Nanobody variants against the AfaD invasin

The target is AfaD, an invasin protein from Enterobacterales, and the sequence used here may cover a single domain. The binding site combines several strands with neighboring loops and the end of the chain.

Target sequence: MNNATAGARRWLFVLTGLLLTAAGAAQAGPVLQLTATPGLQAGQVRDGTLLMRGRVSSNDPHGGFRLWCATHAPGDSSVRCVLTGQRHAGNTLRVRLSGEGWQPGPPPEGGMMTFNAERSVAFRIEADGDQQAAADTWAMALSAATTD

Starting nanobody (VHH): EVQLVESGGRLVRTGGSLRLSCAASGYTFGTYIMGWFRQAPGKEREVVAAIKRRGRYTYYADSVKGRFTISRDNAKNTVYLQMNSLKPEDTAVYYCARFRFSGSNPGSPADYDYWGQGTQVTVSS

Numbering runs sequentially along each chain and follows no antibody scheme. The site includes target residues G63 to R66, Q103, P106 to E109, M113 to E118, T147 and D148. All structures and binding outcomes here come from prediction, and none is measured. Each variant is built on the running best, initially the starting design, which has no reliable placement on AfaD.

Were the binder to take on R54S/F101P, the predicted result would be improved binding. In CDR2, S54 hydrogen-bonds to target D148 through both backbone and side chain, while P101 in CDR3 only grazes target A117. Proline may stiffen the loop, but the effects of the edits cannot be separated. Both carry forward.

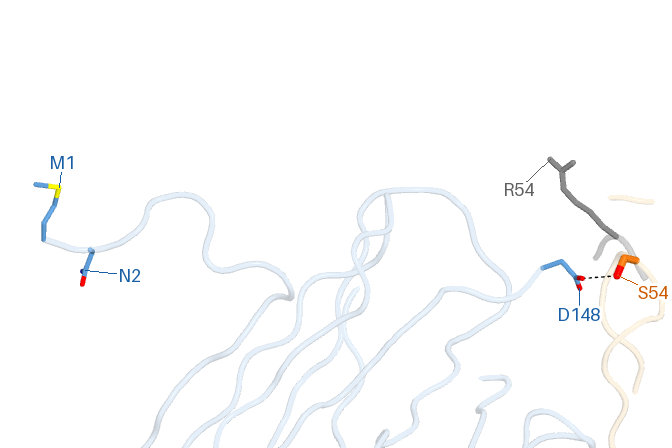
R54S is shown with target M1, N2 and D148, with the old side chain gray, the new one orange and target residues blue. Each close-up shows one of several predicted models, with close polar atoms joined by dashes; the description keeps to bonds found in a majority of the models.

R53N is predicted to be strongly unfavorable for binding. In the running best, R53 of CDR2 lies against target D148 and hydrogen-bonds to its backbone. With asparagine, no convincing complex forms, perhaps because a short, neutral side chain cannot replace arginine's reach and charge at this acidic chain end.

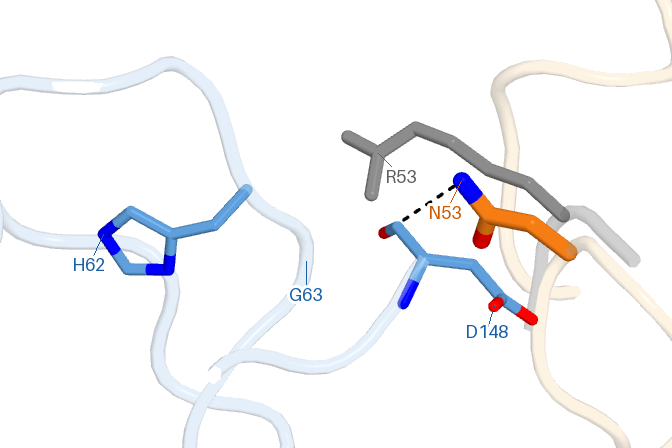
R53N is shown with target H62, G63 and D148.

As a result of R53W/P101L, computed affinity decreases sharply. The binder has no dependable placement once it gives up R53's bond to target D148 and P101's light contact with target A117. Losing the arginine is a plausible cause, given R53N, though leucine may contribute.

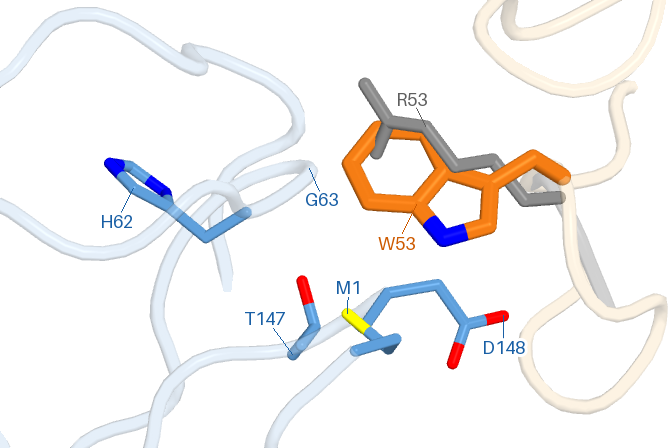
R53W is shown with target M1, H62, G63, T147 and D148.

For the S54R/Y59H variant, modelled binding shows a gain over the running best. The restored R54 keeps its backbone bond to target D148, rests against that residue and hydrogen-bonds to the backbone of target M1. H59, also in CDR2, retains the tyrosine's packing against target Q103 and F115 and adds a hydrogen bond to Q103. Either edit could account for the gain, and both carry forward.

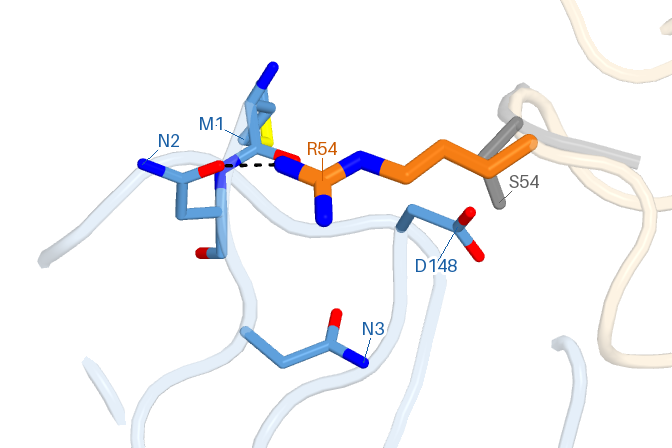
S54R is shown with target M1, N2, N3 and D148.

Predicted binding under G103R/P106M is severely impaired. In the binder's CDR3, G103 makes a backbone-to-backbone hydrogen bond with target A117, and P106 sits against target F115. The variant cannot be placed reliably, possibly because the loop's shape depends on glycine's freedom, proline's rigidity or both.

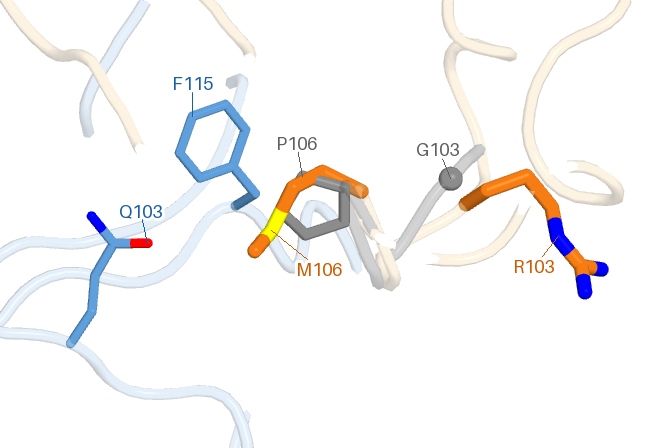
G103R/P106M is laid onto the earlier design's pose, with target Q103 and F115.

Grafting I33V/P106Q onto the running best is expected to loosen its grip greatly. Binder I33, in CDR1, and P106 both press against target F115, and no clear binding mode survives their replacement. A shorter side chain and a more polar one probably make a poorer enclosure for the aromatic ring.

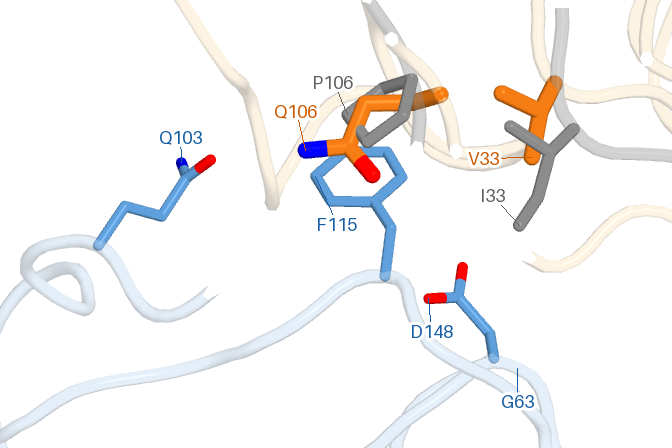
I33V/P106Q is shown with target G63, Q103, F115 and D148.

Were the binder to take on T58W, the result would be a large loss of predicted binding. T58 in CDR2 bonds through its backbone to target Q103, whereas the variant finds no settled position. Tryptophan has the same backbone, so its bulk may be distorting this stretch.

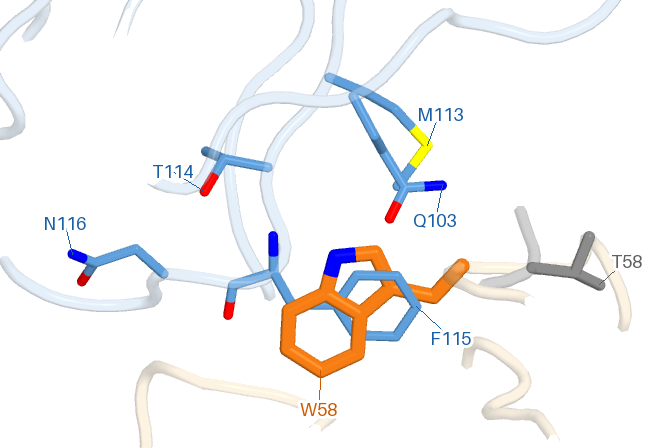
T58W is laid onto the earlier design's pose, with target Q103 and M113 to N116.

S104F is highly unfavorable for modelled binding. Phenylalanine at this CDR3 position touches target N116, as serine does, but binder R53 and G103 lose their hydrogen bonds to the backbones of target D148 and A117, respectively. The large ring seems to disturb the fit well beyond its own position.

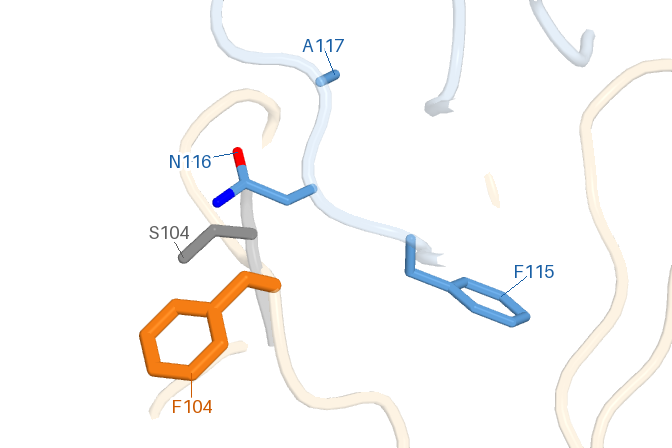
S104F is shown with target F115, N116 and A117.

As a result of R54S/H59W, predicted affinity decreases. S54 bonds to target D148 but lacks the arginine's link to M1, while W59 keeps the histidine's contacts with target Q103 and F115. Binder K52 and F99 gain packing against target M113 and F115. However, R56 loses its salt bridge to target E109, and T58 and G103 lose their backbone bonds, which apparently costs more.

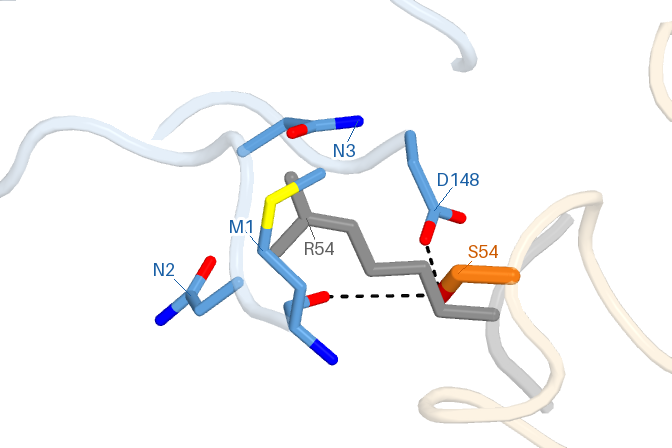
R54S is shown with target M1, N2, N3 and D148.

For Y32R/H59W, computed binding shows a loss relative to the running best. Neither residue at CDR1 position 32 makes lasting target contact. W59 still lies against target Q103 and F115 but lacks the hydrogen bond. Binder K52 gains contact with target M113, and G55 and R56 gain backbone bonds to target D148, yet the R53 and T58 hydrogen bonds and the R56 salt bridge disappear. Both W59 variants lose those T58 and R56 interactions, suggesting that tryptophan shifts CDR2.

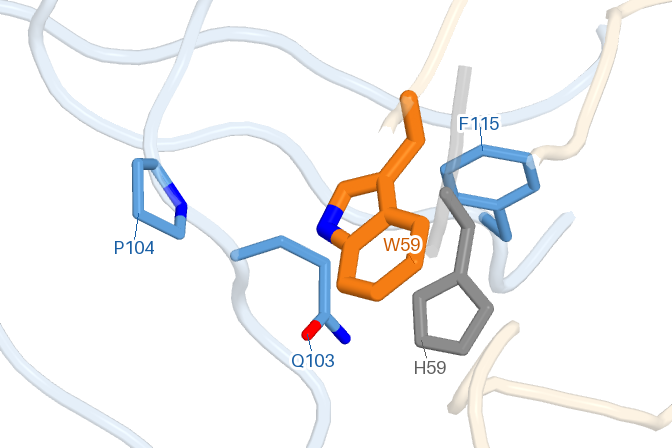
H59W is shown with target Q103, P104 and F115.

Binding under R56H/H59Q is predicted to be badly impaired. The edits remove the arginine that pairs with target E109 and the ring that meets target Q103 and F115, leaving no trustworthy complex. A shorter, mostly neutral histidine is unlikely to sustain the salt bridge, although either edit may be responsible.

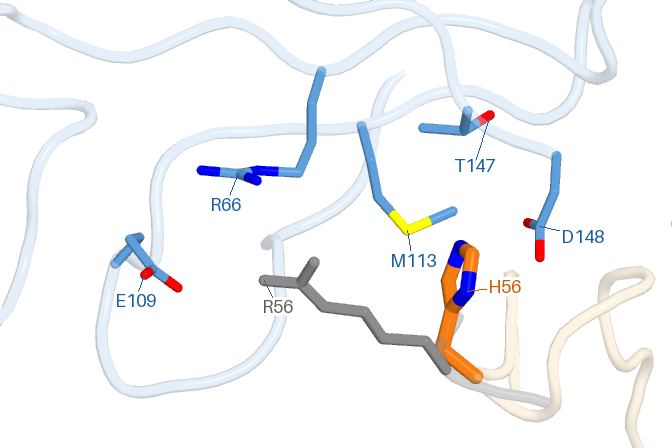
R56H is laid onto the earlier design's pose, with target R66, E109, M113, T147 and D148.

Grafting G55N/H59Y onto the running best greatly loosens its modelled grip. G55 in CDR2 only brushes target D148, and H59 bonds to target Q103, while the variant has no well-defined placement. Because Y59 is compatible with a bound complex in an earlier design, the turn may need glycine at 55, but that edit is not tested alone.

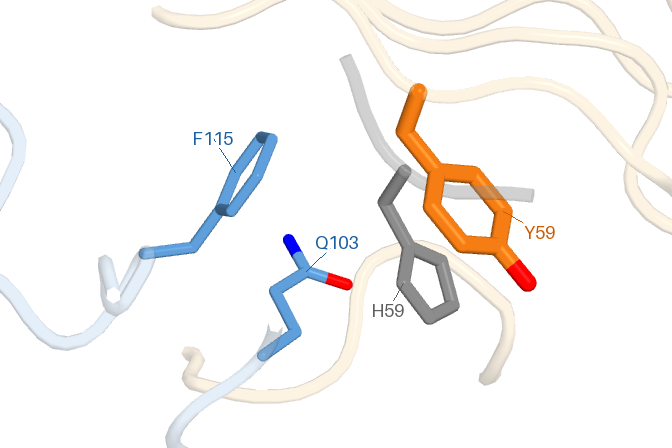
H59Y is shown with target Q103 and F115.

Were the binder to take on T58S, a large loss of binding would be expected. Serine could in principle keep the backbone bond to target Q103, yet the binder no longer settles on the site. The contacts do not explain this. Since both larger and smaller replacements fare badly, threonine's branched shape may support the local backbone.

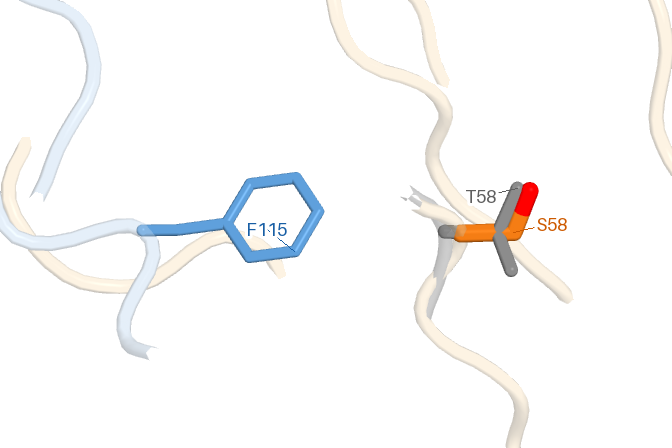
T58S is laid onto the earlier design's pose, with target F115.

F99R is strongly favorable for predicted binding. Phenylalanine at this CDR3 position hardly reaches target F115, whereas arginine lies against it and hydrogen-bonds to its backbone. A long, flexible side chain with a donor at its tip appears to suit a spot that offers both a nonpolar surface and a polar backbone. Binder S104 also trades contact with target N116 for E118. The edit carries forward.

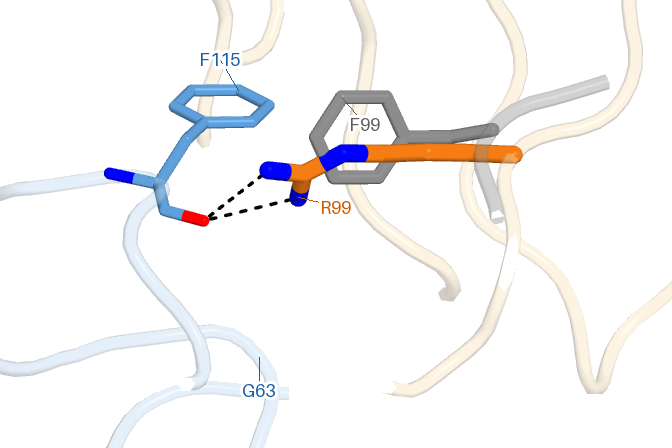
F99R is shown with target G63 and F115.

As a result of K52S/R99F, computed affinity falls steeply. K52 in CDR2 hydrogen-bonds to target T147 and the backbones of G63 and T114, and lies along F115, T147 and D148. Serine reaches only D148. Binder A50 loses contact with target F115, and R56 loses its salt bridge and sits near the like-charged target R66. R99F also undoes the preceding gain, so the lysine's share of the loss is uncertain.

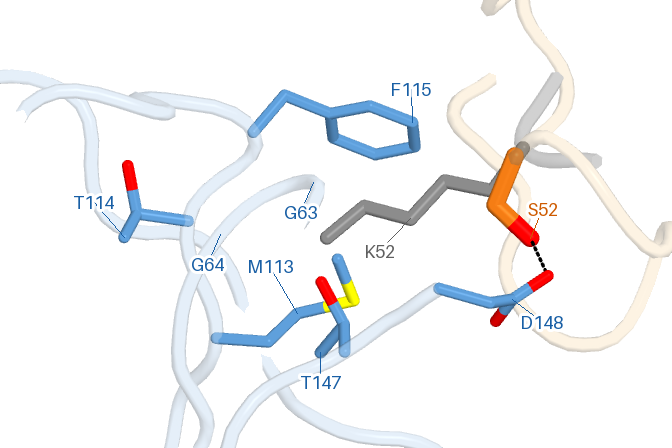
K52S is shown with target G63, G64, M113 to F115, T147 and D148.

For I51Y, predicted binding shows a large loss relative to the running best. I51 in CDR2 makes only glancing contact with target F115, which does not explain why the variant lacks a credible placement. Tyrosine may disrupt the nanobody's own packing beneath the loop.

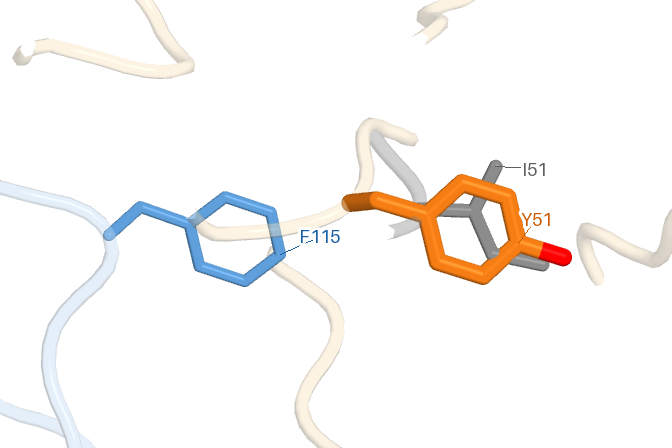
I51Y is laid onto the earlier design's pose, with target F115.

Modelled binding under K52Y/R53Y is heavily impaired. The edits remove the basic side chains that bond to target G63, T114, T147 and D148, and no reliable complex remains. Bulky, neutral rings probably cannot reach the same backbone groups or complement the acidic chain end.

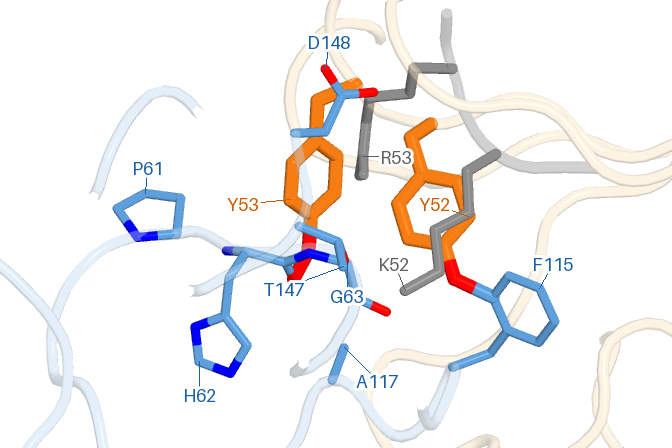
K52Y/R53Y is shown with target P61 to G63, F115, A117, T147 and D148.

The best design overall carries Y59H/F99R/F101P relative to the start. It is predicted to bind far better, with a confidently modelled interface.

Final sequence: EVQLVESGGRLVRTGGSLRLSCAASGYTFGTYIMGWFRQAPGKEREVVAAIKRRGRYTHYADSVKGRFTISRDNAKNTVYLQMNSLKPEDTAVYYCARRRPSGSNPGSPADYDYWGQGTQVTVSS

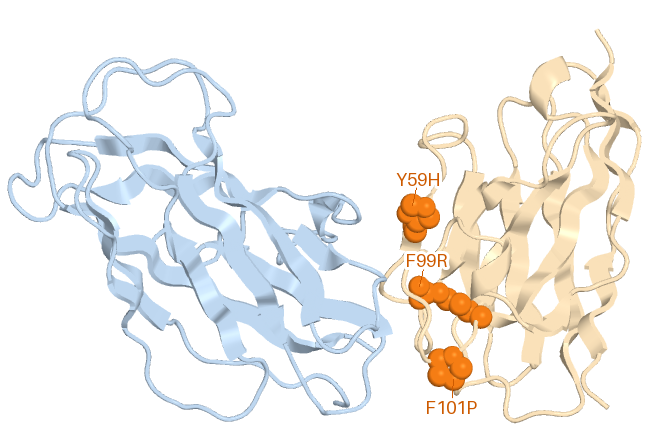
The final complex is shown with the target pale blue, the binder pale orange and side chains that differ from the start as orange spheres.

The predictions favor a binder that surrounds target F115 with I33, A50, K52, H59, R99 and P106, while binder Y57 rests against target R66, P106, M113 and T147. They also favor long, basic side chains: K52 and R53 for the target backbone, R54 and R56 for salt bridges to target D148 and E109, and especially R99, which combines packing with a hydrogen bond. Position 54 also accommodates serine, and histidine at 59 supplies a compact, polar ring beside target Q103.

The same predictions favor keeping binder I51, T58 and a small residue at 104 and, on the weaker evidence of paired edits, glycine at 55 and 103. They argue against bulky aromatics at 51, 52, 53, 58, 99 and 104, tryptophan at 59, and shorter, neutral replacements for K52, R53 or R56.